Mutating a nanobody against a Methylacidiphilum TPR protein

The target is a TPR repeats containing protein from Methylacidiphilum: MGFTFSMTLNEFMDIIEKNDSPPEFLSPPLQALFFEKKGNWERAHRIVQRYEDKDCCWVHAFLHRKEGDISNSRYWYARAGKEAGEDFEAEWRSIALSLLGR

The starting nanobody, numbered sequentially along its chain, is: EVQLVESGGGLVQAGDSLRLSCTASGRTLSSLITAWFRQAPGKEREFVSVIASLVGYTDYADSVRGRFSISADSAKNTVYLQMNSLKPEDTAVYYCAVVVGRVTLTPDDFDEYAHWGQGTQVTVSS

Predicted structure:
Amino acid sequence: MGFTFSMTLNEFMDIIEKNDSPPEFLSPPLQALFFEKKGNWERAHRIVQRYEDKDCCWVHAFLHRKEGDISNSRYWYARAGKEAGEDFEAEWRSIALSLLGR
Amino acid sequence: EVQLVESGGGLVQAGDSLRLSCTASGRTLSSLITAWFRQAPGKEREFVSVIASLVGYTDYADSVRGRFSISADSAKNTVYLQMNSLKPEDTAVYYCAVVVGRVTLTPDDFDEYAHWGQGTQVTVSS
């Protein structure tokens, strides 16, 4: 019988706090969220722009909304099948929880 | 890109201890999820233990819980399996394996693991 390991949001936040670089077991959209939380918008953006899957599109949309590029942000939300949240921190947490549940 | 080399196997008697090592090149093991599996002759590969060092997670198959201990030494880029109170049924080839790019997995499913070492033989005589 199998059992499941799944990283929690608290564990992800602890990794972000304690590390300068994202561990390799993080998927690309989680690595982008890592850099965004560190304040490194440029590195986060470089990661997600290489991918067109819905998870990366959601992070990509969030990044553009945070920088104020609303038209670009809407394009990426549409591709992700998501809508913009009102609160940046709440949306970041929602994206992270969605990614960690996989 | 990742290469894993197991070592430390050998012939021992029941009740003895052995420590296996899994050393990596190309990638840092402390940033990966690493497991030990074993395969006895004529049997399928079975899960032994798993470690995710950055989150403080370890787990064990019931057959080895309390006897085996998994640990990591990031300075040596090595994961260890300390095997105490060895039994003849522990006789197998032991493999280390890693998962890359995933934070949700079924650790005892060998299909989850992308990279495998060559294995090291452990033989426990009665």

All structures and binding effects described here are predicted by computation, and none has been measured.

The first mutant pairs T104H with D111N, both in CDR3. Thr104 hydrogen-bonds to the target's Ser6 and to the backbone of its Leu100 and Arg102, while Asp111 makes no lasting contact. The pair comes out ahead in the prediction and becomes the current lead. His104 gives up the bonds to the backbone but keeps the one to Ser6, and lies against the target's Gly101 and Arg102. Asn111 stays clear of the target. A ring that both packs and hydrogen-bonds may suit position 104, though the two mutations cannot be judged separately.

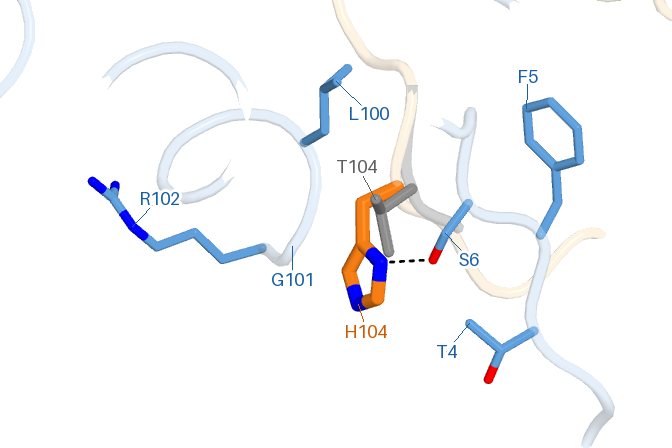
T104H beside target Ser6, Leu100, Gly101 and Arg102, with the old side chain in gray, the new one in orange and the target in blue. Throughout, dashed lines are the polar contacts of just the one model drawn; the description keeps to bonds found in a majority of the models.

P107V replaces a CDR3 proline that rests on the target's Phe3, Thr4 and Phe5. The mutant is superior by the score and is carried forward. Val107 still touches both phenylalanines and adds a backbone hydrogen bond with Phe3, whose backbone now also bonds to the binder's Asp108. Proline has no amide hydrogen to donate, so its removal probably lets the loop pair more fully with this stretch of the target.

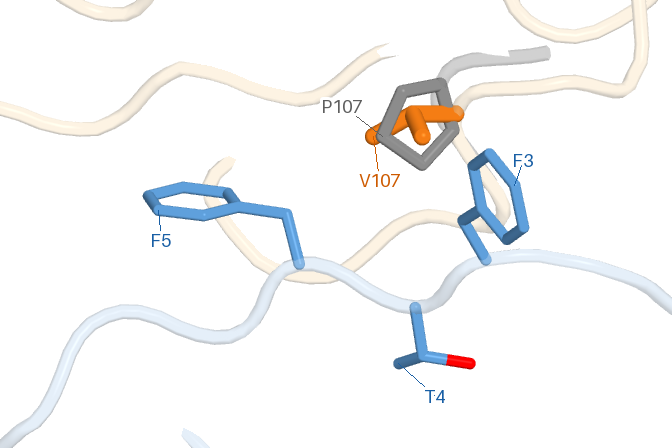
P107V with target Phe3, Thr4 and Phe5.

Nearby, L105F alters a residue that packs against target Phe5 and shares a backbone hydrogen bond with it. This mutation is expected to enhance affinity, and it joins the current lead. Phe105 makes the same contacts as the leucine, so the gain may lie in a broader, aromatic surface against the target's ring.

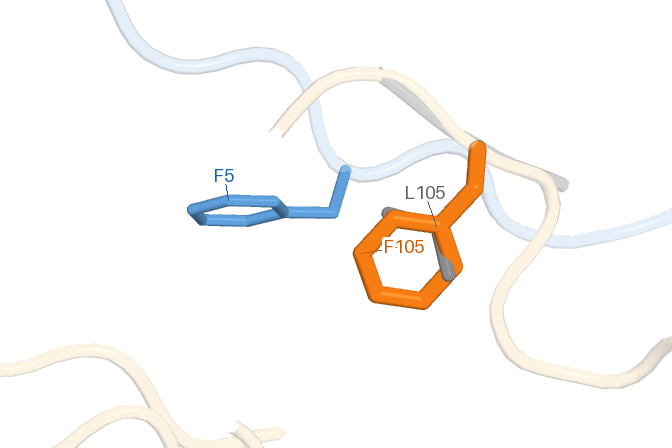
L105F with target Phe5.

In CDR1, L32F exchanges a leucine that leans on target Glu24. The prediction puts the mutant ahead, and Phe32 is kept. It too leans on Glu24, while the binder's Arg27 stops packing there. A flat ring may cover the glutamate's methylene groups better than a branched chain does.

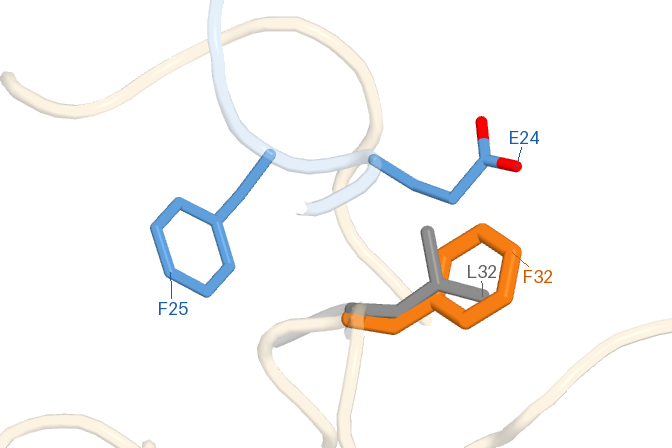
L32F with target Glu24 and Phe25.

The next mutant combines S30Y, Y57W and H104L. Ser30 in CDR1 grazes target Phe25, Tyr57 in CDR2 lies on target Phe5, and His104 holds its hydrogen bond to target Ser6. The combination is inferior by the score and is set aside. Tyr30 finds no stable partner, Trp57 stays on Phe5, and Leu104 cannot bond to Ser6. Backbone bonds from binder Ser31 to target Phe25 and from binder Val103 to target Met7 also disappear. The lost hydrogen bonds are a plausible cause, but no single mutation can be blamed.

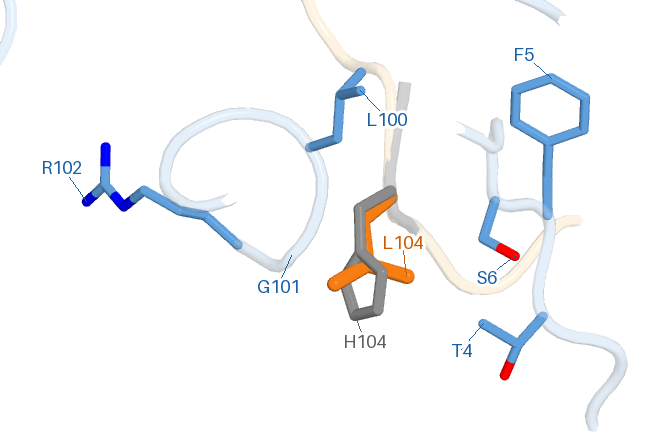
H104L with target Ser6, Gly101, Arg102 and their neighbors.

I33P concerns a CDR1 isoleucine that touches both Phe5 and Phe25 of the target. It is expected to reduce affinity sharply and is not kept. Pro33 reaches only Phe25, and the binder's Ser31 loses its contacts with target Pro23 and Glu24. Proline apparently both shortens a hydrophobic bridge and disturbs the loop that carries it.

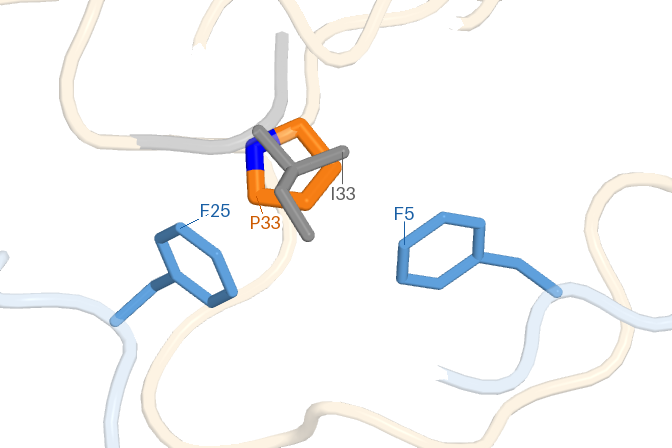
I33P with target Phe5 and Phe25.

N111R returns to a CDR3 position with no regular partner on the target. The mutant comes out about level in the prediction, and Asn111 stays. Arginine makes no lasting contact either, which probably explains why the added charge matters so little.

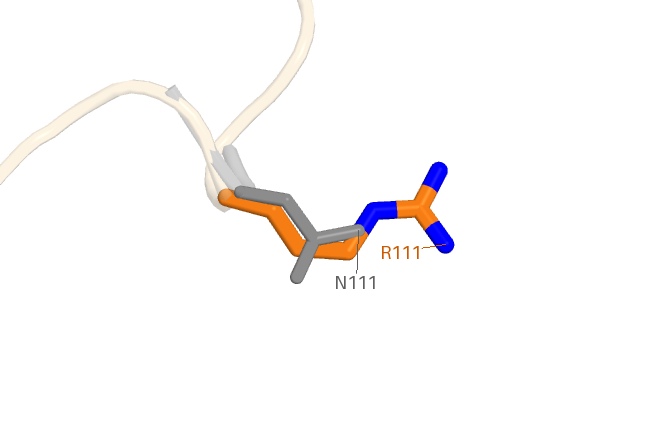
N111R, with no target residue near enough to be drawn.

F105Y adds a hydroxyl to the binder ring that sits on target Phe5. By the score, this mutant is inferior to the current lead, which retains Phe105. Tyrosine preserves the packing and the backbone bond, so the contacts offer no explanation. One possibility is that the hydroxyl sheds water without finding a new partner.

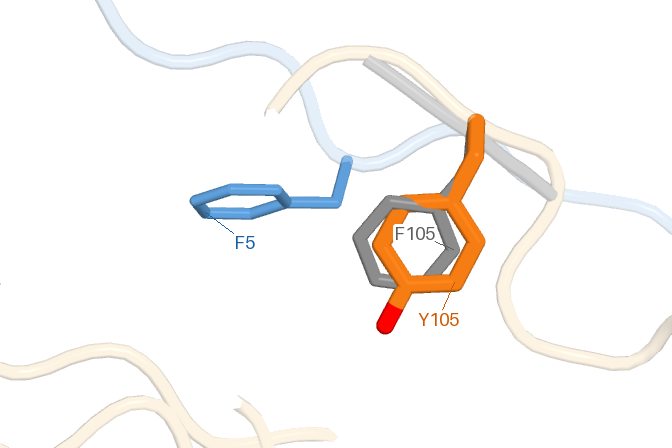
F105Y with target Phe5.

In CDR2, L54Y replaces a leucine lying against target Pro23 and Phe25. The mutant falls far behind in the prediction and is dropped. Tyr54 keeps both contacts and extends to the target's Ile15 and Asn19, but binder Val55 loses Ile15 and binder Ser31 loses Pro23. The larger ring seems to win its extra contacts by displacing its neighbors.

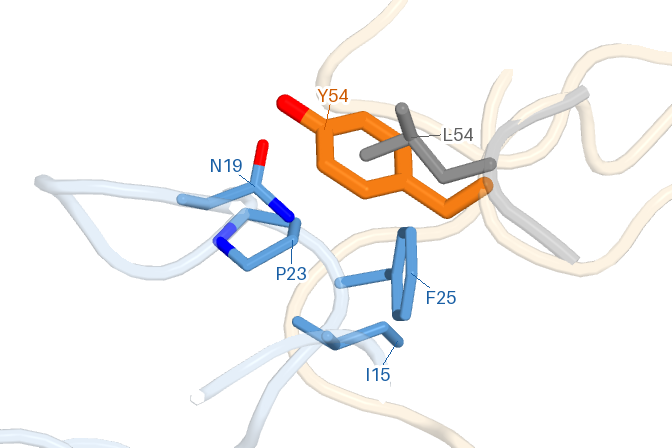
L54Y with target Ile15, Asn19, Pro23 and Phe25.

H104E puts an acid in place of the histidine that bonds to target Ser6 and packs on the target's Gly101 and Arg102. Affinity is expected to be reduced, so His104 remains. Glu104 touches only Ser6, without a hydrogen bond, and forms no salt bridge with the target's arginine. As with leucine here, the missing bond to Ser6 may be part of the cost.

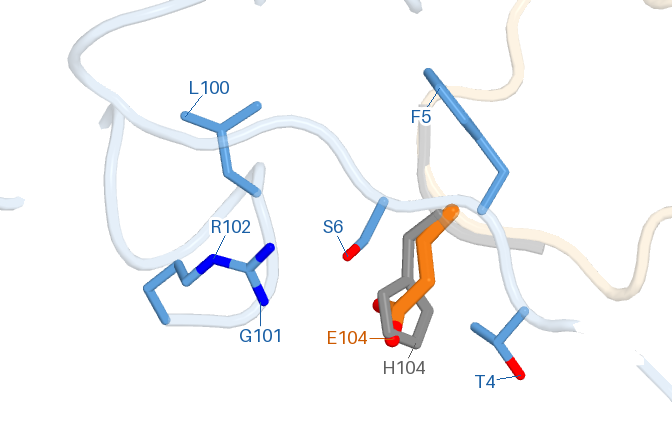
H104E with target Ser6, Gly101, Arg102 and their neighbors.

L54S and V100L are made together. Leu54 covers target Pro23 and Phe25, whereas the binder's Val100, in CDR3, only brushes target Glu24. The pair is markedly inferior by the score and is discarded. Ser54 loses Pro23, and the new leucine at 100 remains just as peripheral as the valine. Taken with L54Y, this suggests that position 54 needs a medium-sized hydrophobic residue, although V100L may share the blame.

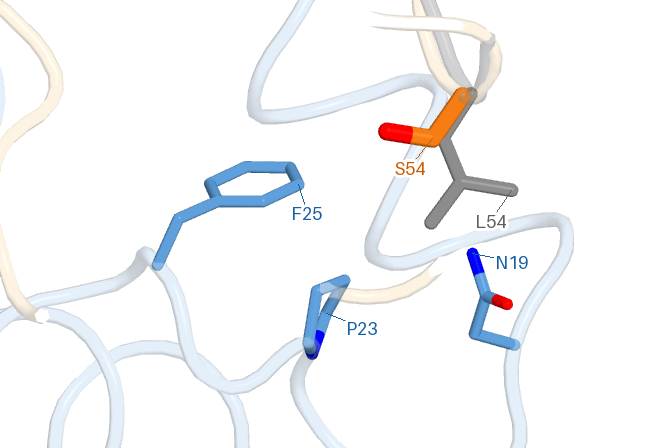
L54S with target Asn19, Pro23 and Phe25.

Another mutant carries F32W, F105L and V107T. Phe32 rests on target Glu24, Phe105 on target Phe5, and Val107 on target Phe3 and Phe5. A large reduction in affinity is expected, and the current lead stands. Trp32 makes only glancing contact, and binder Ser31 comes away from target Pro23 and Glu24. Thr107 gains a hydrogen bond to the Phe3 backbone but no longer packs on that residue. Leu105 undoes an earlier gain, so all three mutations could contribute.

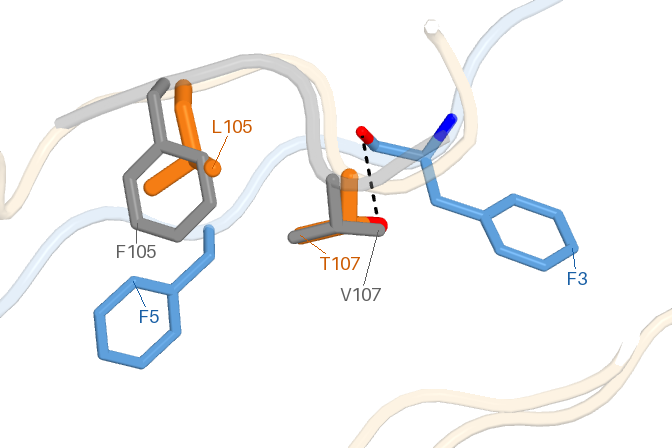
V107T and F105L with target Phe3 and Phe5.

D59N in CDR2 is combined with V99W and G101A in CDR3. Asp59 and Val99 lightly touch target Phe3 and Phe25, respectively, and the binder's Gly101 forms a backbone hydrogen bond with target Glu24. This mutant comes out well behind in the prediction and is not adopted. Asn59 now packs on Phe3, Trp99 gains little for its bulk, and the backbone bond of Ala101 moves to Phe25. That shift hints at a repositioned loop, though its cause is not isolated.

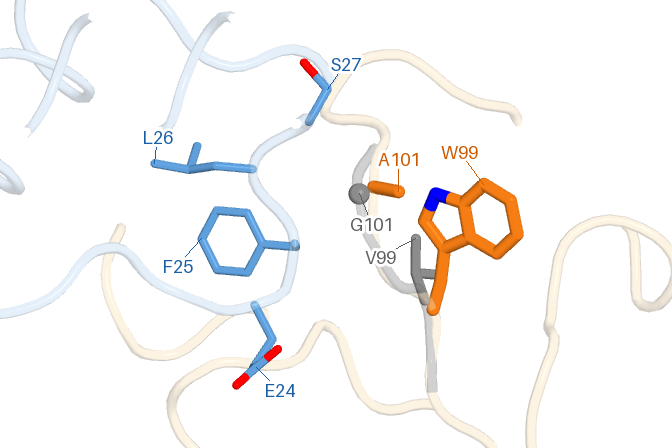
G101A and V99W with target Glu24, Phe25, Leu26 and Ser27.

F32Y, Y57R and V100A form the next mutant. Phe32 packs against target Glu24, Tyr57 against target Phe5, and the binder's Val100 skims Glu24. The set is superior by the score, and all three mutations enter the current lead. Arg57 still lies on Phe5 while adding a salt bridge to target Glu11 and a hydrogen bond to the backbone of target Ser6. Tyr32 and Ala100 behave much like their predecessors. Arginine, with a long nonpolar stem and a charged tip, is the likeliest source of the gain, but it is not tested alone.

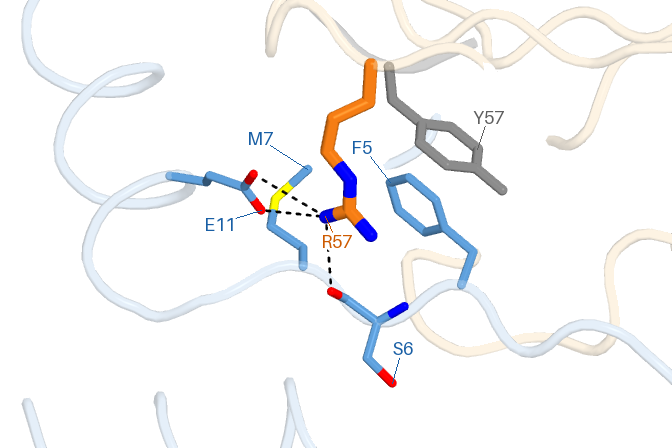
Y57R with target Phe5, Ser6, Met7 and Glu11.

G101Y places a large ring on the binder glycine whose backbone bonds to target Glu24. The mutation is expected to reduce affinity greatly, and glycine is retained. Tyr101 packs on target Phe25, but the bond to Glu24 is gone, as are those that binder Arg27 and Ser31 made with it. Since alanine also accompanies loss of this bond, the position probably has little room for a side chain.

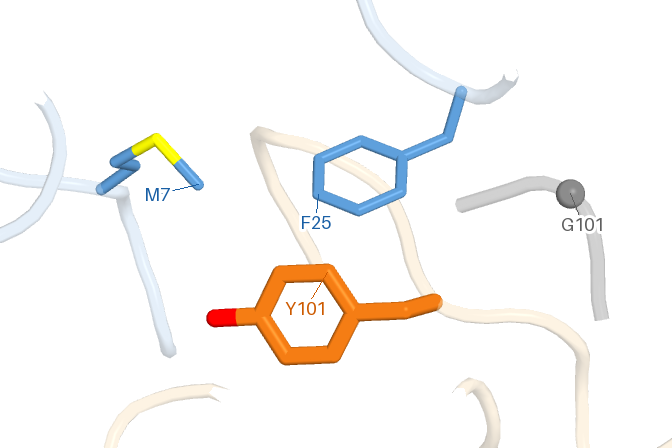
G101Y with target Met7 and Phe25, the old binder laid onto the new pose.

D108N removes the charge from a CDR3 residue that touches target Gly2. The score is essentially unchanged, so the current lead keeps Asp108. Asn108 instead packs on target Met1 and bonds to its backbone, apparently an even trade at the end of the target chain.

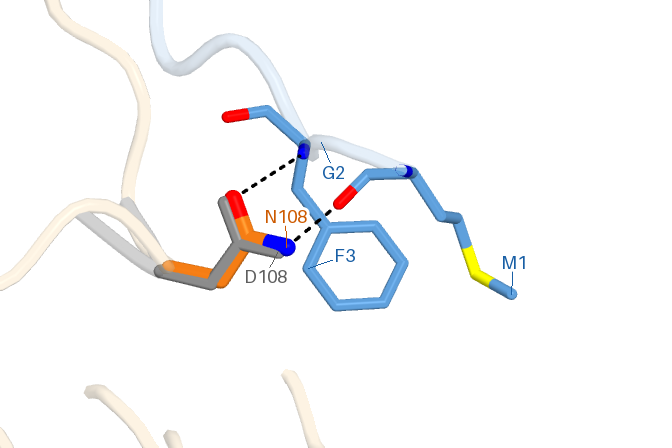
D108N with target Met1, Gly2 and Phe3.

R102Y changes the binder's Arg102, a CDR3 residue that meets target Phe25 through a backbone hydrogen bond. The prediction leaves this mutant far behind, and it is rejected. Tyr102 keeps the bond, and the neighboring Val103 even gains packing, so the contacts do not account for the loss.

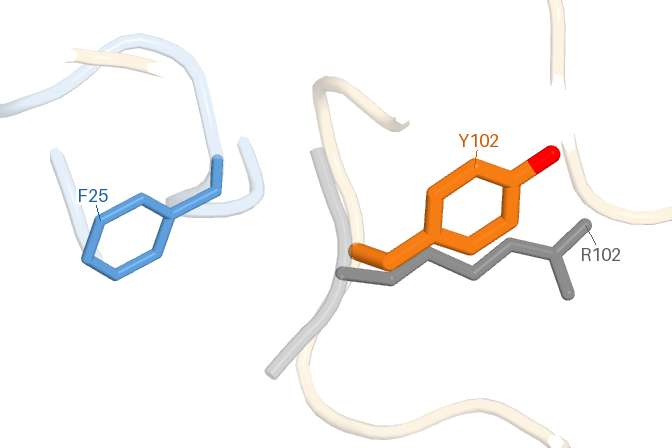
R102Y with target Phe25.

Y32M swaps the CDR1 ring on target Glu24 for a flexible chain. The mutant is inferior by the score, leaving Tyr32 in place. Met32 only grazes target Glu24 and Phe25, and binder Val55 loses target Ile15. Like the earlier comparison with leucine, this suggests that a six-membered ring fits the site well.

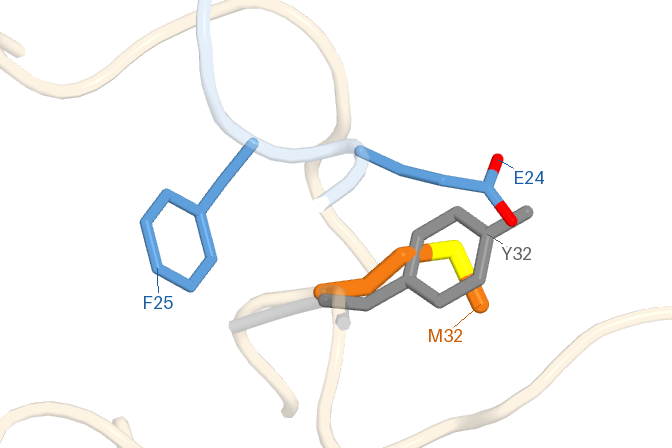
Y32M with target Glu24 and Phe25.

The best design overall carries L32Y, Y57R, V100A, T104H, L105F, P107V and D111N. It comes out far ahead of the starting nanobody in the prediction, and its interface is modelled with confidence. Its sequence is: EVQLVESGGGLVQAGDSLRLSCTASGRTLSSYITAWFRQAPGKEREFVSVIASLVGRTDYADSVRGRFSISADSAKNTVYLQMNSLKPEDTAVYYCAVVAGRVHFTVDDFNEYAHWGQGTQVTVSS

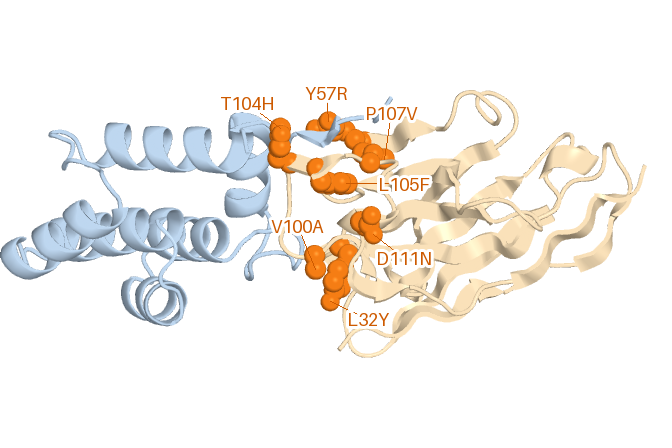
The final complex, with the target in pale blue, the binder in pale orange and the side chains that differ from the start as orange spheres.

For this target, the predictions favor a CDR3 that makes backbone hydrogen bonds with the target's Phe3, Phe5, Met7, Glu24 and Phe25, surrounded by well-sized hydrophobic side chains. On the binder, that means valine at 103 and 107, phenylalanine at 105, isoleucine at 33 and leucine at 54, with phenylalanine or tyrosine at 32. Polar groups appear to help where they have a partner: binder His104 with target Ser6, and binder Arg57 and Arg27 with target Glu11 and Glu24, respectively. Binder Gly101 and Arg102 are best left alone, while 108 and 111 tolerate the changes tried. The predictions disfavor proline at 33 or 107, tyrosine at 54, 101, 102 or 105, methionine at 32, and side chains at 104 that lose the bond to target Ser6.